# Mutating an antibody Fv against a DUF5133 domain-containing protein

A tyrosine on one of the target's helices is the landmark of this site, touched by both chains of the starting antibody. The target is a DUF5133 domain-containing protein, and the binder is an Fv. Every structure and binding outcome here is computed, and none is measured.

Target sequence: MIIPAEKELRSVLARFAQARIEHDVCPTGLTSRTLEDTTYTLCVMTGARTAEEALRTADALLEQYADRTSVSREDEALAA

Starting design: VH: EVQLVESGGGLVQPGGSLKLSCAASGFTFSDSWMNWVRQAPGKGLEWVARIHTKANGYDTYYADSVKDRFTISRDDSKNTAYLQMNNLKTEDTAVYYCARHDTSDYKGFDYWGQGTLVTVSS VL: QTVVTQEPSLTVSPGGTVTLTCGSSTGAITNNNFVNWVQQKPGQAPRGLIGSMDKRVSGTPARFSGSLLGGKAALTLSGVQPEDEAEYYCLLETYISNVFGGGTKLTVL

Computed backbone of the complex, before any changes:
């Protein structure tokens, strides 16, 4: 399992959120397809089988990226 | 009935180019992700490329072995996927299959074509 | 990078049960991983059997089942038939690529 890049995960999350809103407002074949495909991508990216599980895993990954960034900054400060 | 028919294979010299087609019928092509998978003689399957739908911005992904030499594309009005292969090498010799990638029922690579042979030889 | 490992060959008697496994170099496979199983009989094009670990493709006989087994994906054939003699590939989907295993040759004797 590959840990997704932060930029890519945030991009897919944004696409998913937009697709969800558009489908809620105007349920059509196109908005349904967009929501299904972004859900699938998010699930593959997070190793989940449902959007709900994928979002929980994505939240955990976003915390992990933030912690890694904080550790990197601390490491740079210590090295200096 | 789902059908995928590859064409465009043949004999080409190293450094040459070739464009493969995958004509689809029996399903809504524009709703499906599409993949190219190859099989060198006597070898296993090797994934080559994936293209998403218009809904996903037609995003493309490639195996490292073909990145920058191969381009996957699609024309939804013609129900056809393509693989443009440039700077071909002898190790690209294989049968090339297209496969439908089901994202609605999570069936993965559920339907495959019969393949088209590409031979890269001096 | 990711290497997907399968048994090179397995043998089973008609009517018997056999389990093929699929492991990943990047870590244990879980029930949430998107694993496909693909069958290829000699001289034929591949055909999809199972997607997303356990979802049978239309036309896949009920004797084929996909599951998780000890951190690996597994394809179990129960009541094996002579026509099941084939090569079986697992495919691990990732968001940037798809990685096939080396394939398992199943011999039915």

Binder residues carry H: or L: for the heavy or light chain, and target residues have no prefix, so that tyrosine is Tyr40. Numbering runs sequentially along each chain. Each round is compared with the baseline, the best design so far.

## Round 1: L:M53F + L:I96T

Basically, L:M53F + L:I96T leaves predicted binding about where it was. In CDR-L2, L:Met53 only grazes Arg49, and phenylalanine does the same. In CDR-L3, L:Ile96 has no lasting contact, while threonine just brushes Glu8. Both positions seem too peripheral here to matter much, although a few contacts slip elsewhere. Neither mutation is kept.

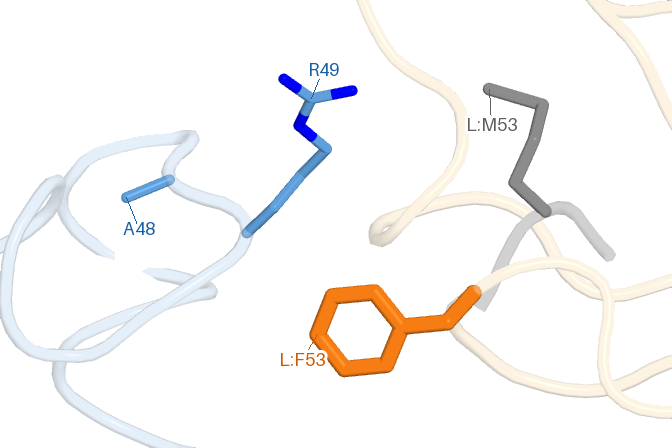
L:M53F near Ala48 and Arg49, with the old binder laid onto the new pose, the old side chain gray, the new one orange and target residues blue. The close-ups each come from a single predicted structure, whose polar contacts are dashed; only those that persist from model to model count as bonds in the text.

## Round 2: H:A55S + H:Y106F

In silico, H:A55S + H:Y106F should lower affinity for the target. H:Ala55 in CDR-H2 rests against Arg33 and Thr34; serine keeps Thr34 and hydrogen-bonds to Asp37. In CDR-H3, H:Phe106 retains the tyrosine's packing against Tyr40 and adds Cys43. These contacts don't explain the decline, and the baseline stands.

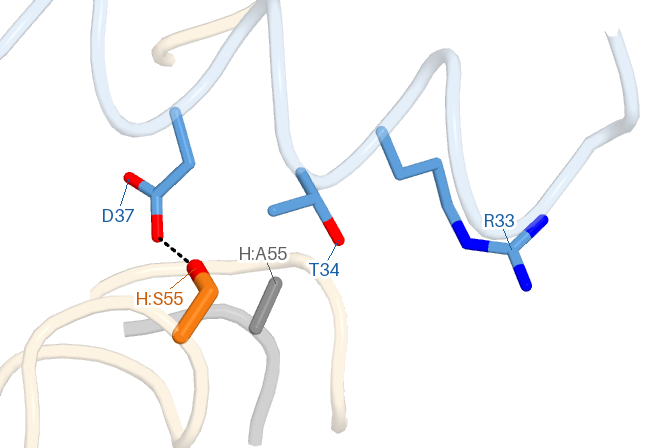
H:A55S beside Arg33, Thr34 and Asp37.

## Round 3: H:N56H + H:Y106F

Consider H:N56H + H:Y106F, which is predicted to worsen binding. In the baseline, H:Asn56 of CDR-H2 lies against Asp37 and hydrogen-bonds to Arg15 through its backbone, while H:Tyr106 meets Tyr40. The mutant cannot be placed reliably on the target, so its contacts and the cause remain uncertain. The pair is dropped.

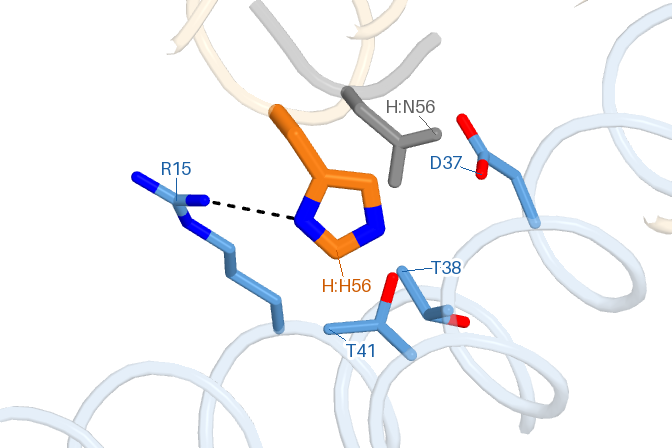
H:N56H with Arg15, Asp37, Thr38 and Thr41.

## Round 4: H:T103V + L:N32P

With H:T103V + L:N32P, the binder is expected to bind more tightly. H:Thr103 in CDR-H3 hydrogen-bonds to Arg33 and Asp37 and touches Tyr40. Valine, similar in shape but nonpolar, gives up those bonds and packs against Asp37 and Tyr40. Nearby, H:Trp33 reaches Thr41 and H:Asn56 gains a hydrogen bond to Asp37.

In CDR-L1, L:Asn32 sits against Gly47 and Ala48 and bonds to Glu53 and the Gly47 backbone, whereas proline merely skims Arg49. Better seating on the helix may outweigh that loss, but this round cannot separate the mutations. Both enter the baseline.

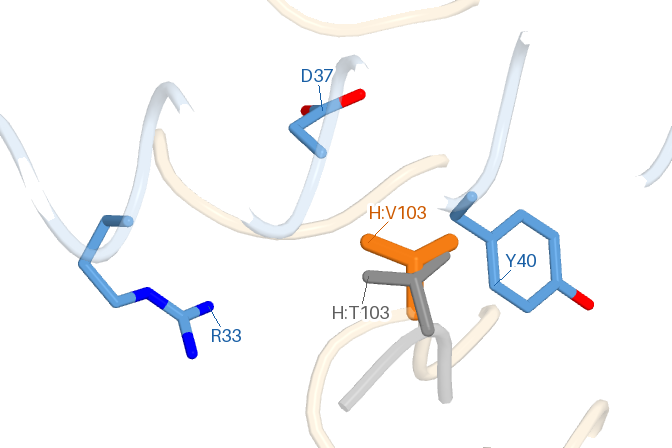
H:T103V among Arg33, Asp37 and Tyr40.

## Round 5: H:D105G + H:Y106W

Basically, H:D105G + H:Y106W pushes predicted binding upward. Neither H:Asp105 nor its glycine replacement holds a target contact. Next door, H:Trp106 extends the tyrosine's packing from Tyr40 to Cys43 and Arg49. H:His101 also settles against Tyr40, and Arg49 gains a backbone hydrogen bond from L:Ser52 and a salt bridge with L:Asp54.

The larger indole plausibly covers this patch better, though glycine could also help by freeing the loop or removing a charge. Both mutations are carried forward.

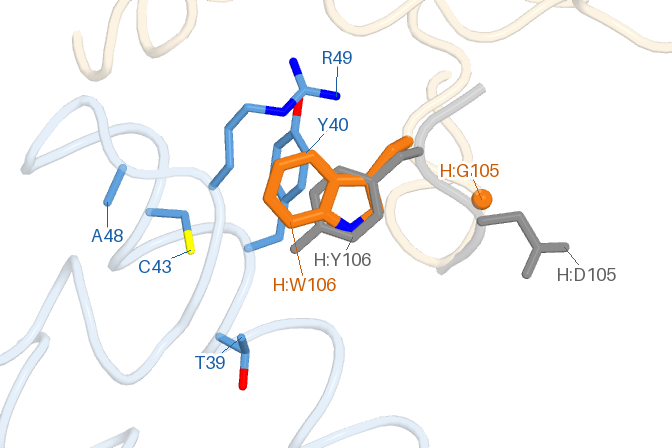
H:D105G + H:Y106W near Tyr40, Cys43 and Arg49.

## Round 6: L:F34W + L:Y95K

In silico, L:F34W + L:Y95K should reduce affinity. L:Phe34 in CDR-L1 nestles against Tyr40, Cys43, Val44 and Gly47; tryptophan instead touches Ile2 and bonds to the Val44 backbone. In CDR-L3, L:Lys95 keeps the tyrosine's contacts with Val12, Thr41 and Met45 and turns its Glu8 packing into a salt bridge. The new polar contacts may not repay the lost aromatic packing. Neither mutation stays.

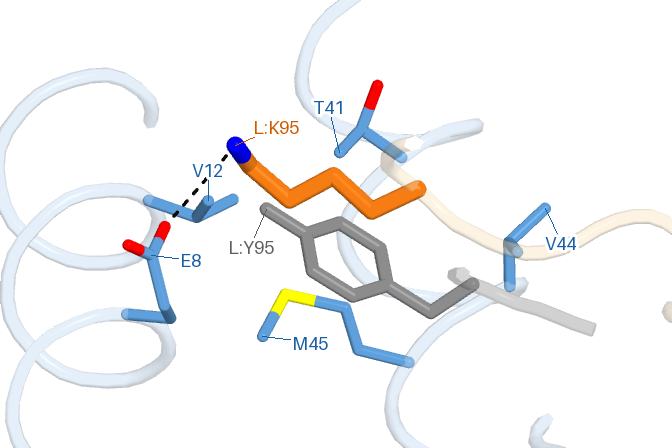
L:Y95K with Glu8, Val12, Thr41 and Met45.

## Round 7: H:H52T + H:W106V

Consider H:H52T + H:W106V, which worsens modelled binding sharply. Position H:52 in CDR-H2 has no stable contact with either side chain. H:Val106 loses the tryptophan's hold on Tyr40, Cys43 and Arg49, and H:His101 and L:Glu93 stop packing against Tyr40, although H:Lys107 moves in. Valine is probably too short for this patch, but an indirect cost from H:H52T remains possible. The baseline is unchanged.

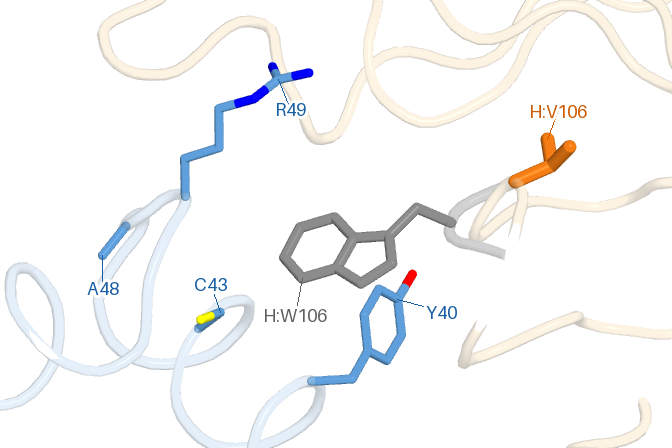
H:W106V facing Tyr40, Cys43 and Arg49.

## Round 8: L:P32N + L:E93V

With L:P32N + L:E93V, the binder is expected to bind about as tightly. L:Pro32 has no persistent contact, while the restored asparagine meets Gly47 and its neighbours' backbones bond to Arg49. In CDR-L3, L:Glu93 hydrogen-bonds to Tyr40 and lies against it and Val44; valine only grazes Val44. A gain and a loss may be cancelling. The pair is not adopted.

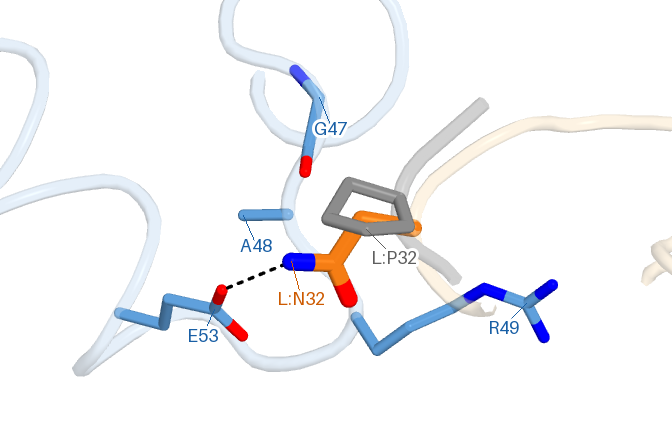
L:P32N near Gly47, Ala48, Arg49 and Glu53.

## Round 9: H:W33N + H:N56D

Basically, H:W33N + H:N56D pushes computed binding steeply downward. H:Trp33 in CDR-H1 bonds to Asp37 and leans on Tyr40, and asparagine does neither. H:Asp56 retains the Arg15 and Thr41 contacts but loses the hydrogen bond to Asp37. Removing a large ring and putting a carboxylate near an acidic residue could each be costly. Both are discarded.

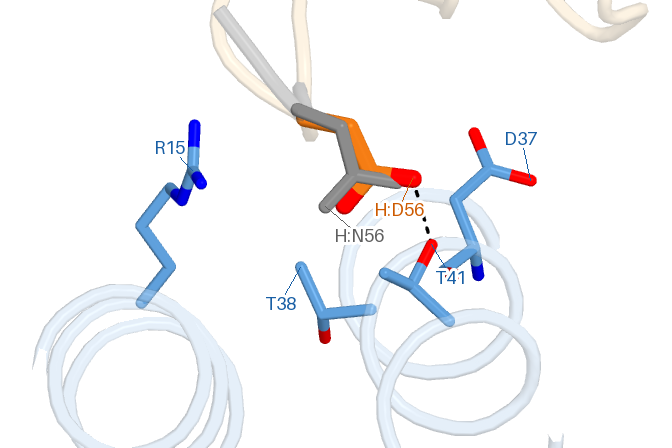
H:N56D beside Arg15, Asp37 and Thr41.

## Round 10: L:P32N

In silico, L:P32N should raise affinity for the target. Asparagine again reaches Gly47 where proline holds nothing, and the backbones of L:Asn31 and L:Asn33 hydrogen-bond to Arg49, although the L:Asp54 salt bridge disappears. Removing proline probably lets CDR-L1 fit this target loop better.

The reversion joins the baseline. It implies that L:E93V cancels the benefit in round 8, and suggests, across different backgrounds, that H:T103V drives the gain in round 4.

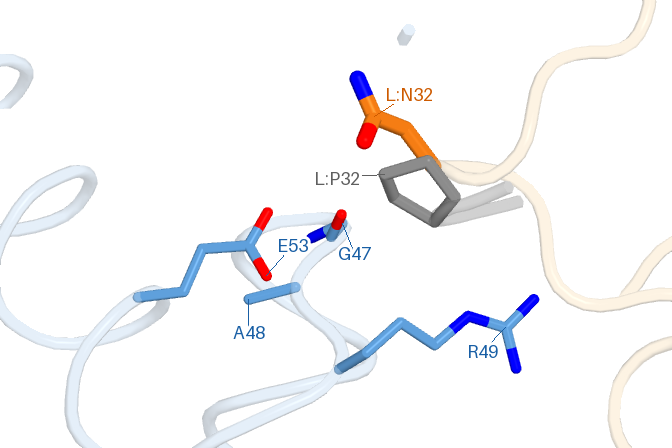
L:P32N alongside Gly47, Ala48, Arg49 and Glu53.

## Round 11: H:W106G

Consider H:W106G, which is predicted to weaken binding greatly. Glycine has no side chain to replace the indole against Tyr40, Cys43 and Arg49, and H:His101 also loses its Tyr40 packing. As a lone mutation, this is good evidence that the ring supports the modelled interface, though extra loop flexibility may add to the cost. Tryptophan stays.

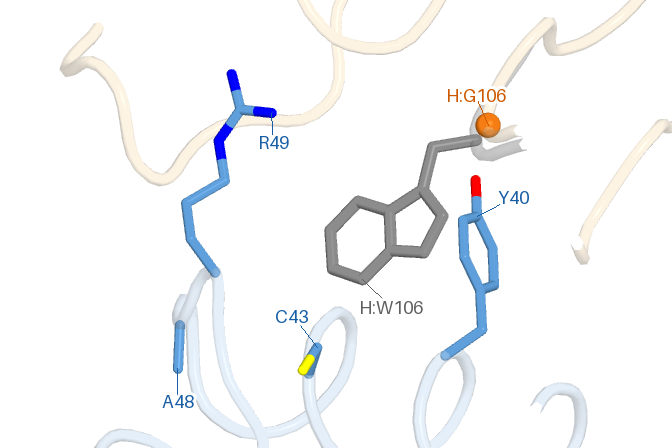
H:W106G opposite Tyr40, Cys43 and Arg49.

## Round 12: H:W106P + L:E93L

With H:W106P + L:E93L, the binder is expected to bind less tightly. Proline forfeits the tryptophan's contacts, and L:Leu93 trades the Tyr40 hydrogen bond for packing against Val44. H:Lys107 moves onto Tyr40, but the contacts don't clearly explain why this decline is milder than with glycine. The baseline holds.

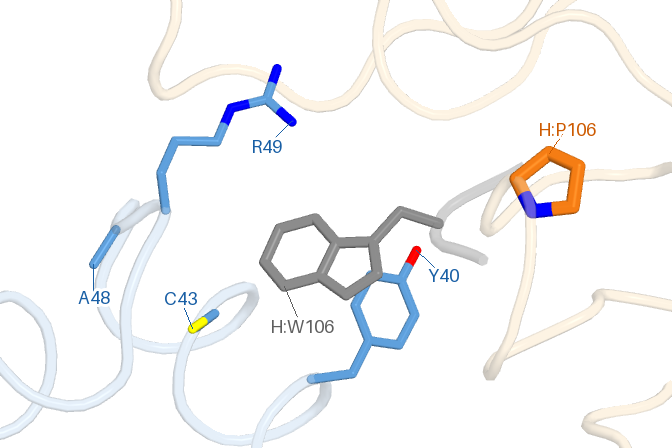
H:W106P with Tyr40, Cys43 and Arg49.

## Round 13: H:A55V + H:N56P

Basically, H:A55V + H:N56P sends predicted binding far downward. H:Val55 keeps the alanine's Thr34 contact but loses Asp37. H:Pro56 rests on Arg15 and preserves the backbone bond to it, yet cannot reproduce the asparagine's hydrogen bonds to Asp37 and Thr41. Losing those bonds, perhaps with a distorted CDR-H2, is a likely cause. Neither mutation is kept.

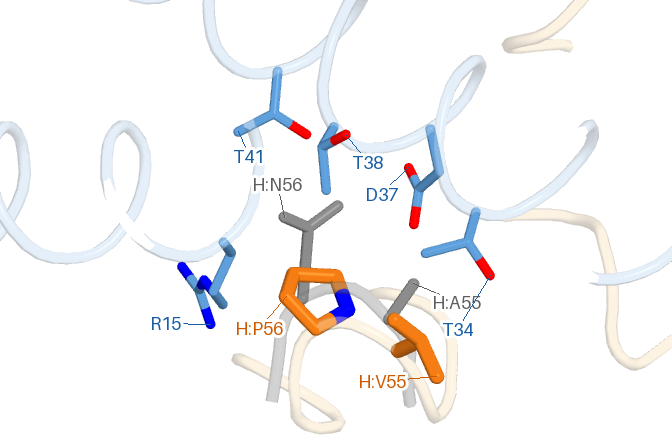
H:A55V + H:N56P near Arg15, Thr34, Asp37 and Thr41.

## Round 14: H:D59Y

In silico, H:D59Y should lower affinity substantially. H:Asp59 in CDR-H2 forms a salt bridge with Arg15, whereas neutral tyrosine only lies against it. The H:Ser104 bond to Glu36 and the H:His101 packing against Tyr40 also go. Arg15 apparently needs an opposite charge more than added surface, and aspartate remains.

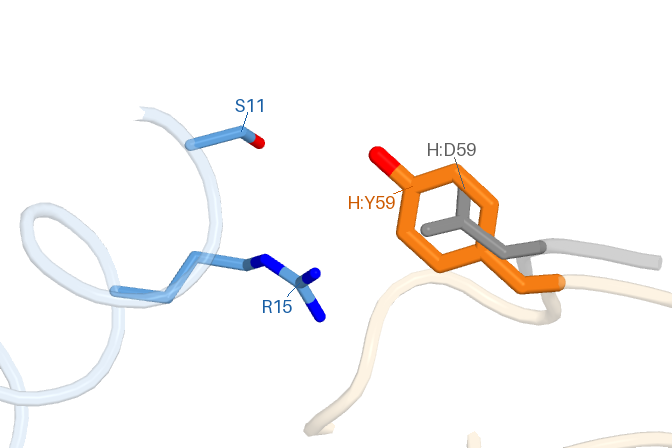
H:D59Y beside Ser11 and Arg15.

## Round 15: H:N56K + H:D59V

Consider H:N56K + H:D59V, which makes computed binding much worse. H:Lys56 touches Arg15, Asp37 and Thr41 and still bonds to Thr41, but the hydrogen bonds to Arg15 and Asp37 vanish. H:Val59 loses the salt bridge and offers no replacement. Arg15 now has a positive neighbour and lacks its acidic partner, which plausibly accounts for the drop. The pair is rejected.

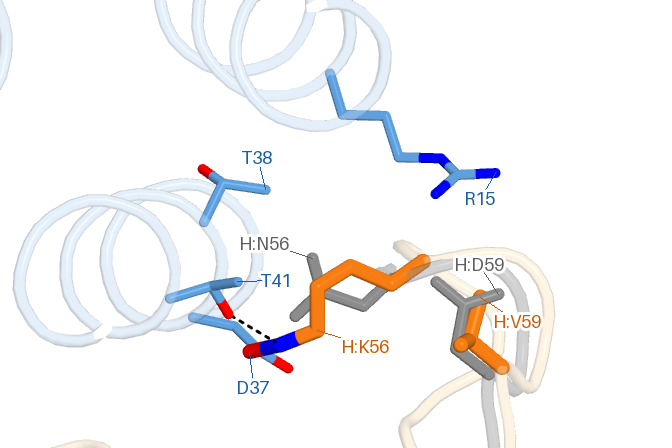
H:N56K + H:D59V around Arg15, Asp37 and Thr41.

## Round 16: L:Y95N

With L:Y95N, the binder is expected to hold the target less tightly. L:Tyr95 now spans Ile2, Pro4 and Met45 and hydrogen-bonds to the Ala5 backbone. Asparagine retains only Met45, and seems too small and polar to bridge that hydrophobic surface. Tyrosine is retained.

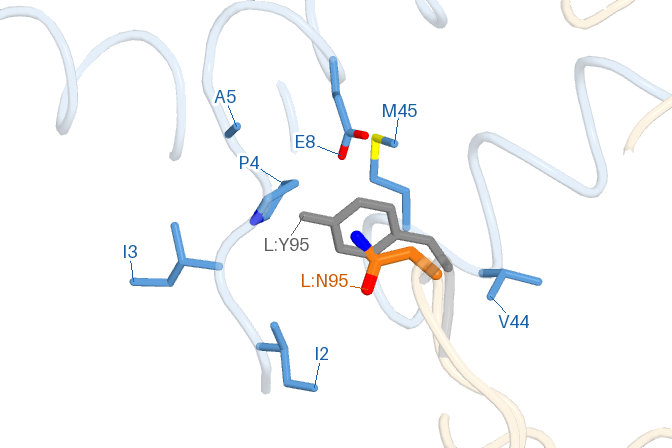
L:Y95N among Ile2, Pro4, Ala5 and Met45.

## Round 17: H:A55S

Basically, H:A55S moves predicted binding almost nowhere. Serine keeps Thr34 and exchanges the alanine's packing against Asp37 for a hydrogen bond, apparently an even trade, so alanine stays. This points toward H:Y106F as the liability in round 2, although the baseline there is different.

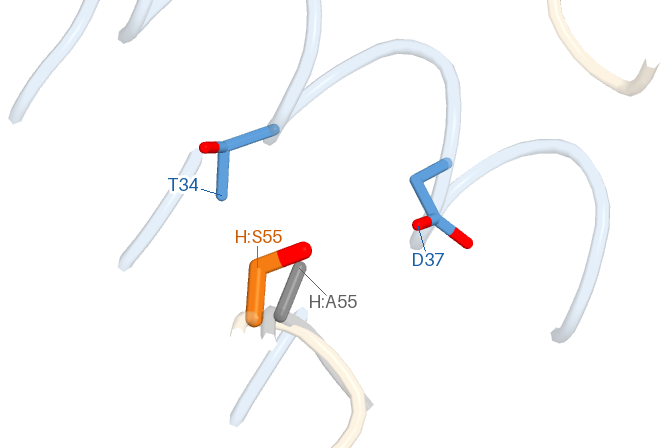
H:A55S next to Thr34 and Asp37.

## Round 18: L:E93F

In silico, L:E93F should cut affinity severely. Phenylalanine touches Val44 but cannot accept the glutamate's hydrogen bond from Tyr40. L:Phe34 also loses Tyr40, L:Tyr95 loses Pro4 and H:Ser104 loses Glu36. Valine and leucine lack the same bond, so the larger penalty here may reflect a bulky ring disturbing its neighbours. Glutamate is kept.

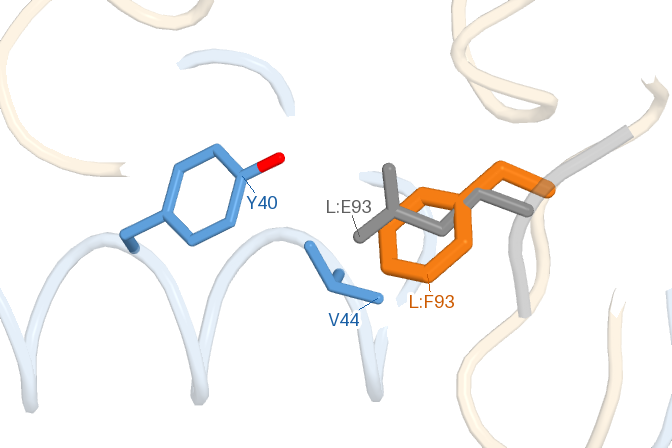
L:E93F with Tyr40 and Val44.

## The final design

The best design is the round 10 baseline, carrying H:T103V + H:D105G + H:Y106W, with the light chain back at its starting sequence. It is predicted to bind far better than the starting design, and its interface is modelled with confidence.

Final sequence: VH: EVQLVESGGGLVQPGGSLKLSCAASGFTFSDSWMNWVRQAPGKGLEWVARIHTKANGYDTYYADSVKDRFTISRDDSKNTAYLQMNNLKTEDTAVYYCARHDVSGWKGFDYWGQGTLVTVSS VL: QTVVTQEPSLTVSPGGTVTLTCGSSTGAITNNNFVNWVQQKPGQAPRGLIGSMDKRVSGTPARFSGSLLGGKAALTLSGVQPEDEAEYYCLLETYISNVFGGGTKLTVL

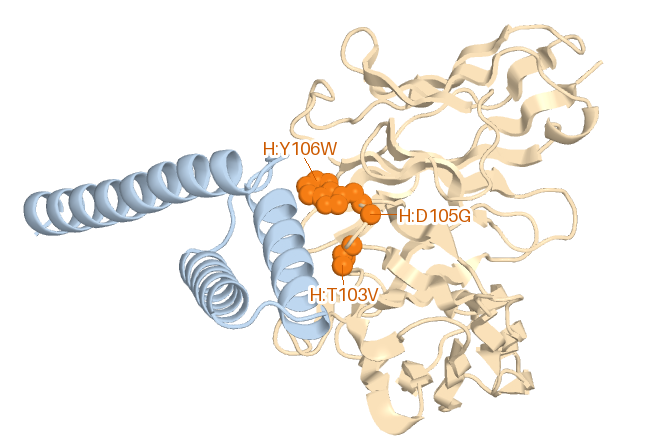
The whole final complex, with the target pale blue, the binder pale orange and side chains that differ from the start as orange spheres.

## What this target wants from a binder

The predictions favor surrounding Tyr40 with packing while giving it hydrogen-bond partners. Tryptophan at H:106 and glutamate at L:93 have the clearest support. H:Trp33, H:Val103, H:Gly105 and L:Phe34 also belong to the favored arrangement, though their evidence comes from paired mutations.

In CDR-H2, they favor aspartate at H:59 opposite Arg15 and, less directly, asparagine at H:56 to bond with Asp37 and Thr41. H:55 accepts alanine or serine. On the light chain, tyrosine at L:95 suits the target's N-terminal segment and Met45, and asparagine at L:32 suits the loop around Gly47.

The predictions argue against a small residue at H:106 or L:95, a hydrophobic one at L:93, proline at L:32, and loss of the negative charge facing Arg15.